Antibody Fv design against a DUF507 family protein

The target is a DUF507 family protein from Chloroflexota, possibly a single domain of it. Its site combines helical surfaces with the N-terminus and a short loop.

Target sequence: MPFYTVNLDPILEELDIPMIKSARIEVDRYIQEILGTIDADSETVWPLLHEKLQDPVWAEDFKKQLKAKWDARDWRKGLLS

Starting Fv: VH: QVQLQESGPGLVAPSQSLSITCTVSGFSVSFSVVNWVRQPPGKGLEWLGMIWGFGKTAYNSALKSRLSISKDNSKSQVFLKMNSLHTDDTARYYCARSSDGSADYWGQGTTVTVSS VL: DIVLTQSPASLSASVGETVTITCRASGNVDDNLAWYQQKQGKSPQLLVYYADDLADGVPSRFSGSGSGTQYSLKINSLQPDDFGSYYCQHNYSGTITFGGGTKLEIK

Predicted starting complex, target first:
Amino acid sequence: MPFYTVNLDPILEELDIPMIKSARIEVDRYIQEILGTIDADSETVWPLLHEKLQDPVWAEDFKKQLKAKWDARDWRKGLLS
Amino acid sequence: QVQLQESGPGLVAPSQSLSITCTVSGFSVSFSVVNWVRQPPGKGLEWLGMIWGFGKTAYNSALKSRLSISKDNSKSQVFLKMNSLHTDDTARYYCARSSDGSADYWGQGTTVTVSS
Amino acid sequence: DIVLTQSPASLSASVGETVTITCRASGNVDDNLAWYQQKQGKSPQLLVYYADDLADGVPSRFSGSGSGTQYSLKINSLQPDDFGSYYCQHNYSGTITFGGGTKLEIK
Repeated sequence: MPFYTVNLDPILEELDIPMIKSARIEVDRYIQEILGTIDADSETVWPLLHEKLQDPVWAEDFKKQLKAKWDARDWRKGLLS
Repeated sequence: QVQLQESGPGLVAPSQSLSITCTVSGFSVSFSVVNWVRQPPGKGLEWLGMIWGFGKTAYNSALKSRLSISKDNSKSQVFLKMNSLHTDDTARYYCARSSDGSADYWGQGTTVTVSS
Repeated sequence: DIVLTQSPASLSASVGETVTITCRASGNVDDNLAWYQQKQGKSPQLLVYYADDLADGVPSRFSGSGSGTQYSLKINSLQPDDFGSYYCQHNYSGTITFGGGTKLEIK
């Protein structure tokens, strides 16, 4: 479980991404794509993401990328996996 | 080792303010969500509010006008302030870390008695 | 706000019995539901999160189930250490609410 995503709830709310288990799993996948990490655990992902989010310019671009990935998702494929 | 410990005044008079400090170790308050929960004697758990790693707060709507949660990242401390105390605010007060939307580590709690 | 109603409010049972405690939500919480055990004089301890995931170190005789507005905690083969109070909790939509609790007493 990508437990670190609870720290992003204000961002998820802003982006209209539901705060449910299946969505958090997808969000973690997208975050790792944005960060360039591969199958990393929460202890690796969260400190890296947290540091990058301190930069307001990076943070705004991150939100745009995350929303775009979320809006383009294949729900049937994610649900059947 | 994740630990949380509450420190509060014990006894407080009605109409005064309550201040409780949660001191944590084994994790960073910059990275984590911390909750405040209370339990009156012989009664159930009541969520008071939380603070996210970036400092945003959320509160129990029934108590929001009297509550303030803040933190000091460098001291690993989270603070609860409650104004205009009533005797009904007598309770054990806990801080707890959230993981996956649930509170996985709890402090031992500190008892606050509001009595004239 | 979503209200969680637990039933029963209290329950007497013997060691070795199987019991089920229920939690009904006033609106859909989409499996954002946790269960806690609290022994008298102790802090709550997480048992179950996301409706049916066991927390680390929790014995497999505990199980959570349910979806939508109806959730249950089942305890198989009650042990002496299982007596105490049980609370459900939701964290849907950025706020948190606890159920009223269920007191499990030895018969």

Every structure and binding change described here is a computational prediction, not an observation. Binder residues carry H: (heavy) or L: (light) and are numbered sequentially along each chain; target residues have no prefix. Each variant is built on and compared with the template, the best design so far.

The first change is H:W52Y. The CDR-H2 tryptophan lies against Asn7, Asp9 and Pro10 and hydrogen-bonds to the Val6 backbone. Scoring suggests better binding, and this variant becomes the template. Tyrosine keeps only Asp9 and Pro10, while L:Tyr92 gains contact with Ile20. The smaller ring may let the Fv settle differently, though local contacts do not explain the gain.

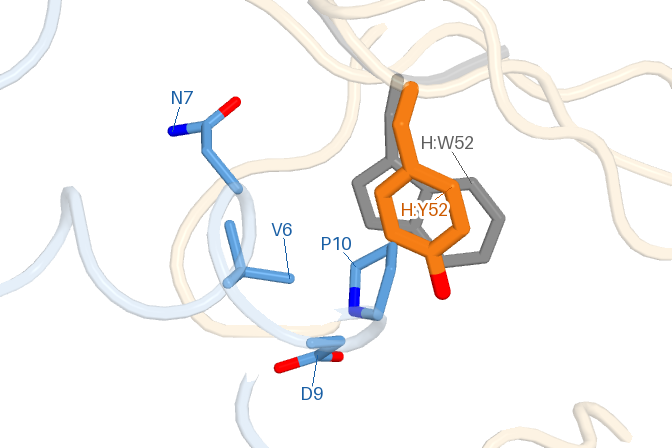
H:W52Y beside Val6, Asn7, Asp9 and Pro10, with the old side chain gray, the new one orange and target residues blue. Here and below, any dashes link polar atoms that lie close in one sampled model; some don't hold up in repeat predictions, and the text doesn't count them.

H:V33Y/H:Y52W enlarges a valine touching Asn7 and restores tryptophan over Asp9 and Pro10. Predicted engagement of the target wanes sharply. No reliable pose emerges; crowding near Asn7 by two large rings is one possible cause.

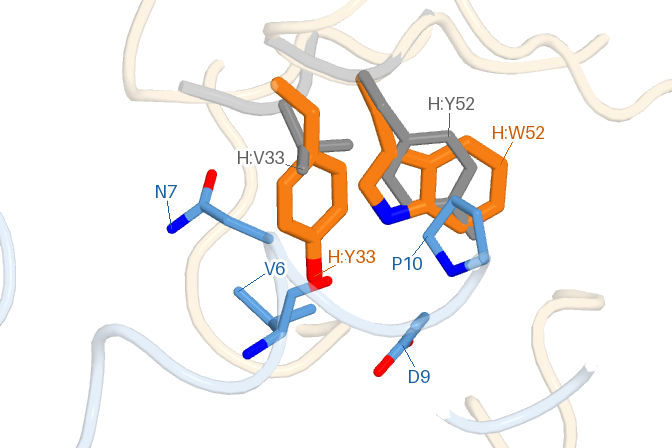
H:V33Y/H:Y52W laid onto the template's pose, with Val6, Asn7, Asp9 and Pro10.

H:S30F/H:D100S/L:D53K replaces a serine whose backbone bonds to His50, an aspartate against Phe3, and an aspartate paired with Lys21. In this binder, the combination greatly reduces modelled binding. The complex cannot be placed with confidence. Lysine facing Lys21 could be repulsive, but its effect is not isolated.

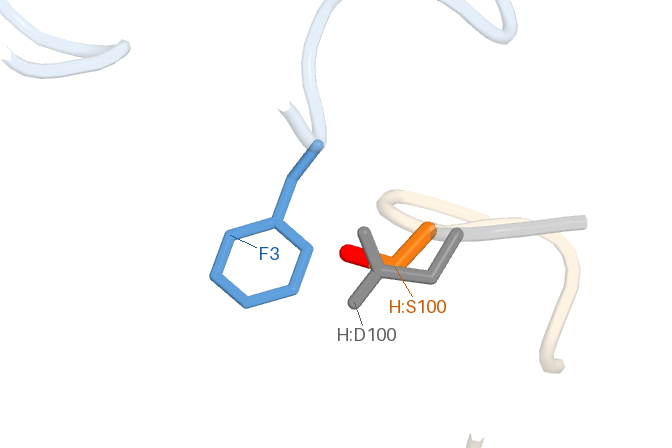
H:D100S beside Phe3.

H:Y52D/H:F54I removes two CDR-H2 rings, one on Asp9 and Pro10, the other on Trp46, His50 and Leu53. Scoring suggests far poorer binding. The pose is uncertain, but lost packing and a carboxylate near Asp9 are both plausible costs.

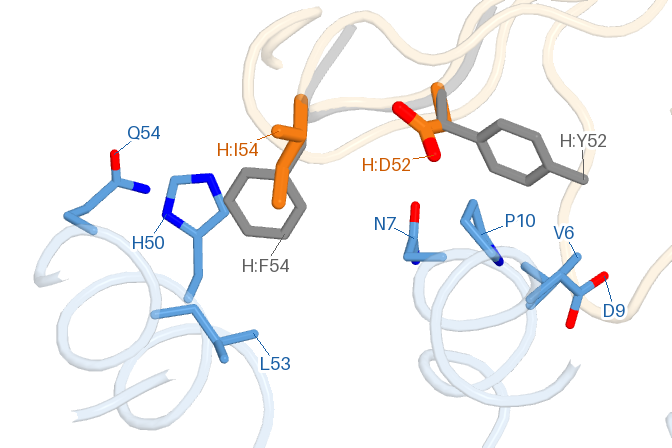
H:Y52D/H:F54I laid onto the template's pose, near Asp9, Pro10, His50 and Leu53.

H:F31Y/L:S93A alters a CDR-H1 ring resting on Trp46, Pro47 and His50 and a CDR-L3 serine grazing Met19. Computed engagement persists about unchanged, so the template stays. H:Tyr31 keeps the packing and adds a backbone hydrogen bond to Asn7, and L:Ala93 meets Met19, without evident net benefit.

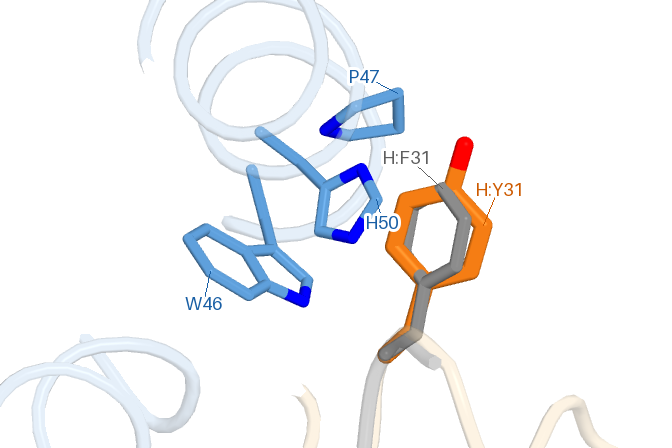
H:F31Y with Trp46, Pro47 and His50.

H:S99A takes the hydroxyl from a CDR-H3 serine that only brushes Phe3. The change is predicted to reduce binding severely. No dependable pose results, and so faint an original contact does not explain the loss.

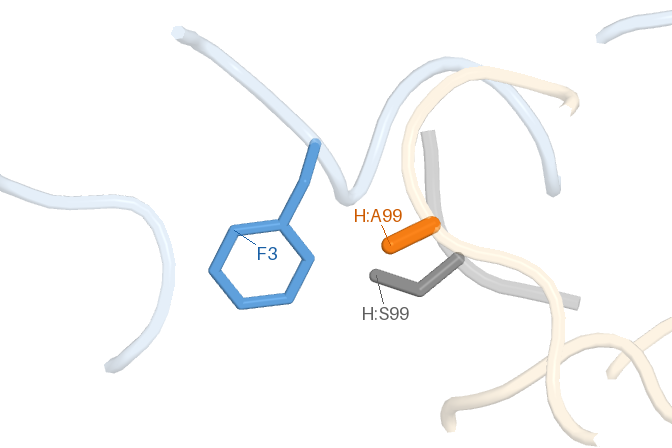
H:S99A beside Phe3.

H:D100N neutralizes the neighbouring aspartate, which leans on Phe3. Scoring suggests essentially unchanged binding, and the change is not kept. Asparagine holds the same contact, so the charge appears dispensable.

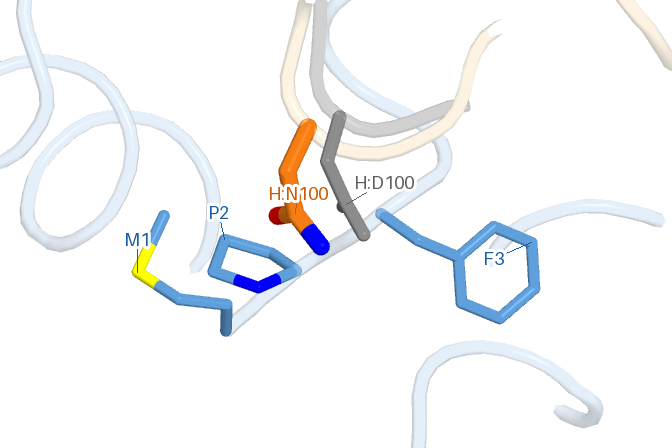
H:D100N with Met1, Pro2 and Phe3.

H:S99R puts a long, positive side chain in place of the serine at the edge of Phe3. Predicted engagement intensifies, and the variant becomes the template. H:Arg99 lies against Phe3 and forms a salt bridge with Glu43. Its length probably serves both ends, offering hydrocarbon to the ring and carrying a charge to the acid.

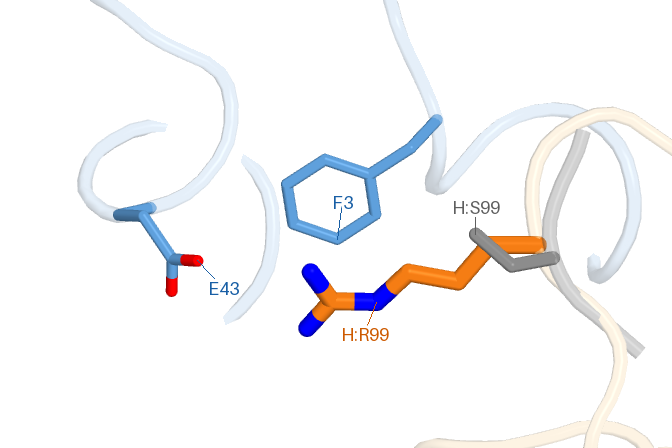
H:S99R with Phe3 and Glu43.

H:Y52L replaces the ring that now covers Asn7, Asp9 and Pro10. In this binder, it does not appreciably alter expected binding, and tyrosine stays. Leucine retains Asn7 and Pro10, while H:Phe31 and H:Val33 lose their links to Asn7. An aromatic ring seems optional here.

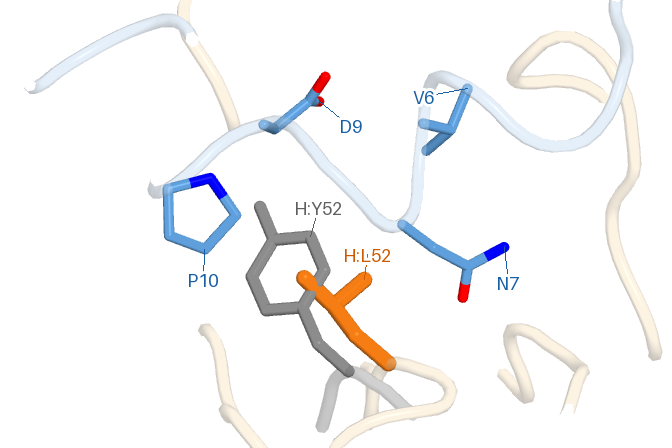
H:Y52L with Val6, Asn7, Asp9 and Pro10.

H:F31Y/H:Y52F adds a hydroxyl to the ring on Trp46, Pro47 and His50 and removes one from the ring on Asn7, Asp9 and Pro10. Scoring suggests poorer binding. Both rings keep their packing partners, but the backbone bond from H:31 to Asn7 disappears. The leucine variant loses that bond without penalty, so the contacts leave this result unexplained.

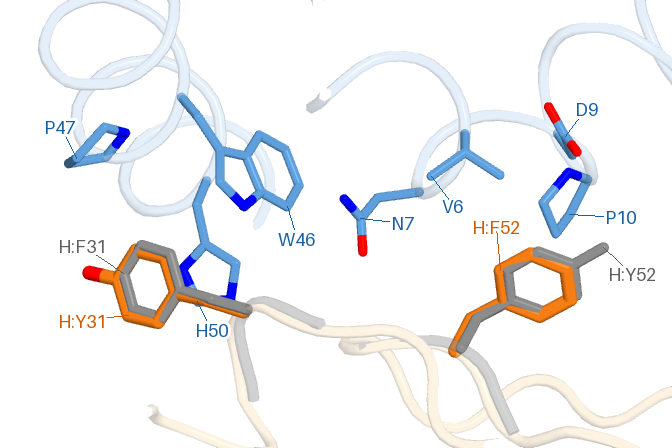
H:F31Y/H:Y52F with Asn7, Asp9, Pro10, Trp46, Pro47 and His50.

H:S32R lengthens a CDR-H1 serine that scarcely reaches Asn7. Modelled engagement wanes. The new arginine only skims Phe3 and Asn7, and H:Arg99 loses its salt bridge to Glu43. A second bulky cation may displace the first.

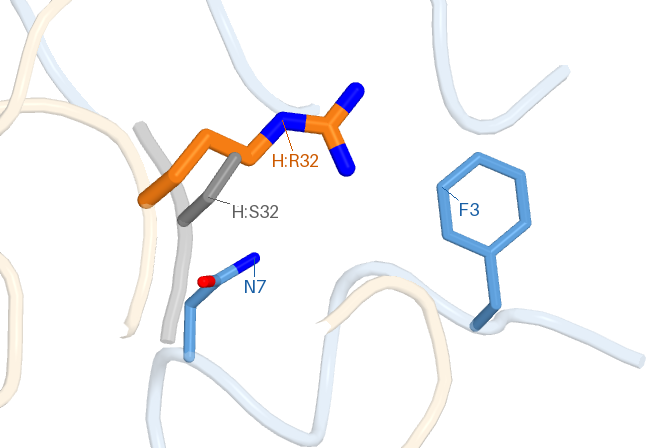
H:S32R with Phe3 and Asn7.

H:S98K/L:Y50D changes a serine with no stable target contact and a CDR-L2 tyrosine lying on Met1 and Lys21. The pair greatly reduces predicted binding. H:Lys98 reaches Val6, but L:Asp50 hardly meets Met1. The L:Asp30 contact with Ile20, the L:Asp53 salt bridge and the H:Phe31 bond to Asn7 all vanish. The light chain's hold appears to loosen, though either change could be responsible.

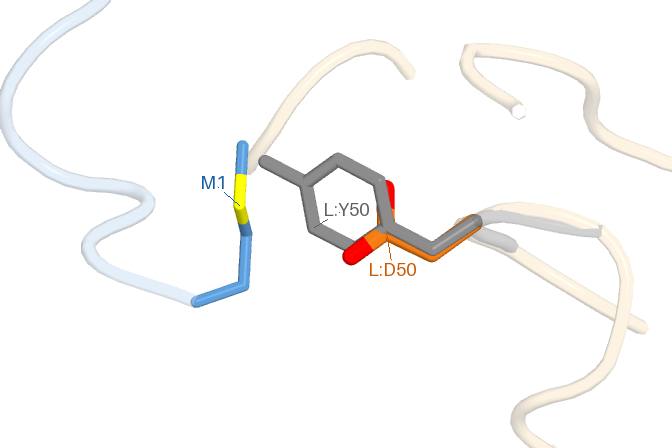
L:Y50D beside Met1, with the template laid onto the variant's pose.

H:F31L/H:G53A swaps the ring on Trp46, Pro47 and His50 for leucine and adds a methyl to a glycine just touching Asn7. Scoring suggests better binding, and both changes carry forward. Leucine keeps the ring's packing partners, while H:Ala53 nestles against Asn7 and Trp46 and bonds to Asn7 through its backbone. H:31, H:Val33 and H:Tyr52 give up Asn7, and the tyrosine also leaves Asp9. The methyl may fill a small gap, but the gain belongs to the pair.

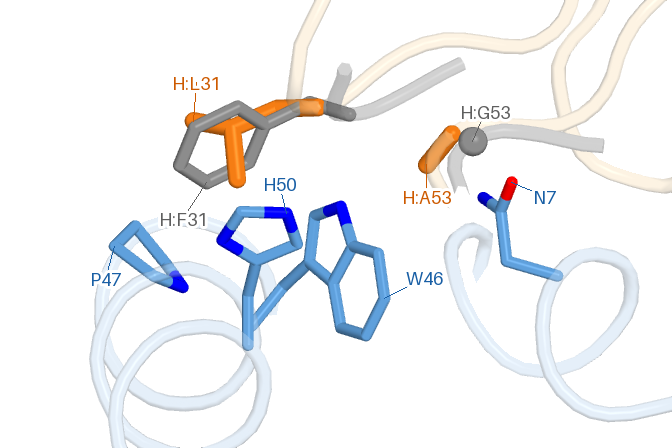
H:F31L/H:G53A with Asn7, Trp46, Pro47 and His50.

H:D100N/H:G101S/L:Y92E alters an aspartate now both packed and backbone-bonded to Phe3, a glycine grazing Val6, and a tyrosine brushing Met19 and Ile20. Computed engagement intensifies, making this the template. H:Asn100 preserves both Phe3 interactions, H:Ser101 lightly touches Val6 and Arg24, and L:Glu92 makes no lasting contact. H:Val33 gains Val6 and Asn7 and H:Tyr52 regains Asp9, while H:Ala53 loses its hydrogen bond. Since H:D100N alone is neutral on an earlier template, the other changes or the combination may improve the seating.

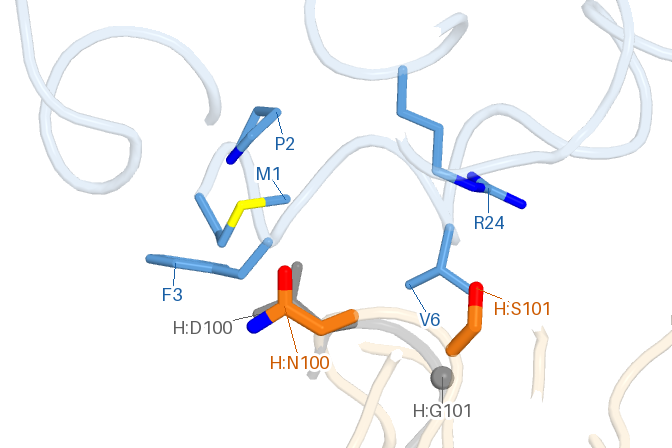
H:D100N/H:G101S with Phe3, Val6 and Arg24.

H:S30Y/H:S98L/H:R99A replaces the serine bonded to His50, a serine now skimming Val6, and the arginine spanning Phe3 and Glu43. In this binder, the set reduces predicted binding. H:Tyr30 keeps the backbone bond, rests on His50 and hydrogen-bonds to Glu51, and H:Leu98 meets Val6, but H:Ala99 scarcely reaches Phe3. Losing the arginine's packing and salt bridge probably outweighs the additions.

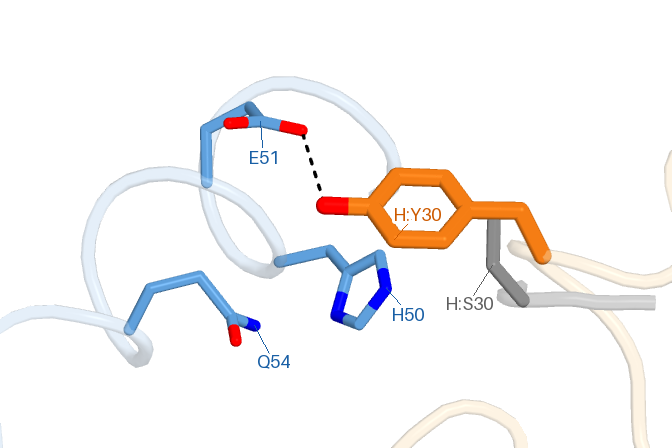
H:S30Y with His50, Glu51 and Gln54.

H:V33D/H:Y52W changes the valine on Val6 and Asn7 and the tyrosine on Asp9 and Pro10. Scoring suggests poorer binding. Tryptophan recovers its original contacts and L:Tyr49 gains Met1, but H:Asp33 loses Val6 and H:Ala53 leaves Asn7. A charge beside nonpolar Val6 and the larger ring may both contribute.

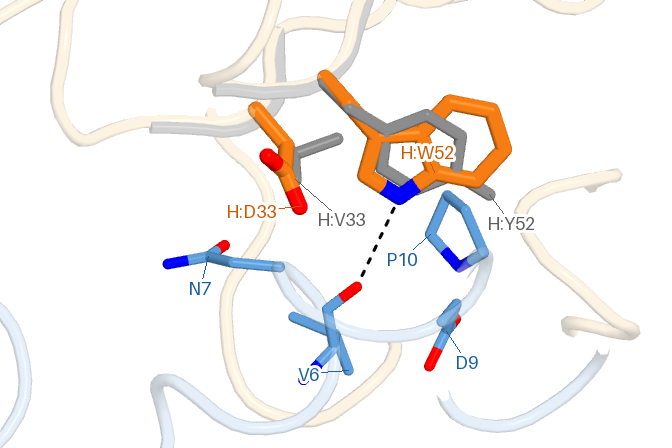
H:V33D/H:Y52W with Val6, Asn7, Asp9 and Pro10.

The best design carries H:F31L/H:W52Y/H:G53A/H:S99R/H:D100N/H:G101S/L:Y92E. It is predicted to bind far better than the start, with a confidently modelled interface.

Final Fv: VH: QVQLQESGPGLVAPSQSLSITCTVSGFSVSLSVVNWVRQPPGKGLEWLGMIYAFGKTAYNSALKSRLSISKDNSKSQVFLKMNSLHTDDTARYYCARSRNSSADYWGQGTTVTVSS VL: DIVLTQSPASLSASVGETVTITCRASGNVDDNLAWYQQKQGKSPQLLVYYADDLADGVPSRFSGSGSGTQYSLKINSLQPDDFGSYYCQHNESGTITFGGGTKLEIK

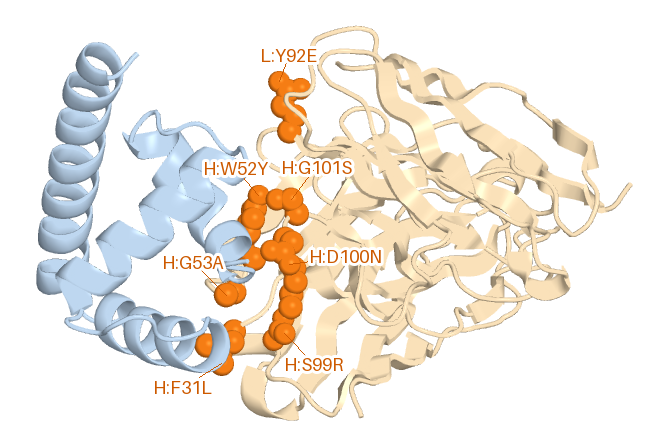
The final complex, with the target pale blue, the binder pale orange and side chains that differ from the start as orange spheres.

Against this target, the predictions favor hydrophobic cover for the helix bearing Trp46, Pro47, His50 and Leu53, supplied by H:Leu31 and H:Phe54. Along Val6 to Pro10 they favor modest bulk: valine at H:33, tyrosine or leucine at H:52, and alanine at H:53, tested only together with H:Leu31. The clearest single preference for charge is arginine at H:99, joining Phe3 to Glu43, while H:100 holds Phe3 as either aspartate or asparagine. On the light chain, the favored design keeps L:Tyr50 over Met1 and Lys21, acidic L:Asp53 opposite Lys21, and L:Asn32 and L:Asp30 at Met19 and Ile20.

The predictions disfavor tryptophan at H:52, arginine at H:32 and alanine at H:99. On evidence from combined changes only, they also disfavor a bulky or acidic H:33, an acidic H:52, lysine at L:53, and removal of the rings at H:54 or L:50.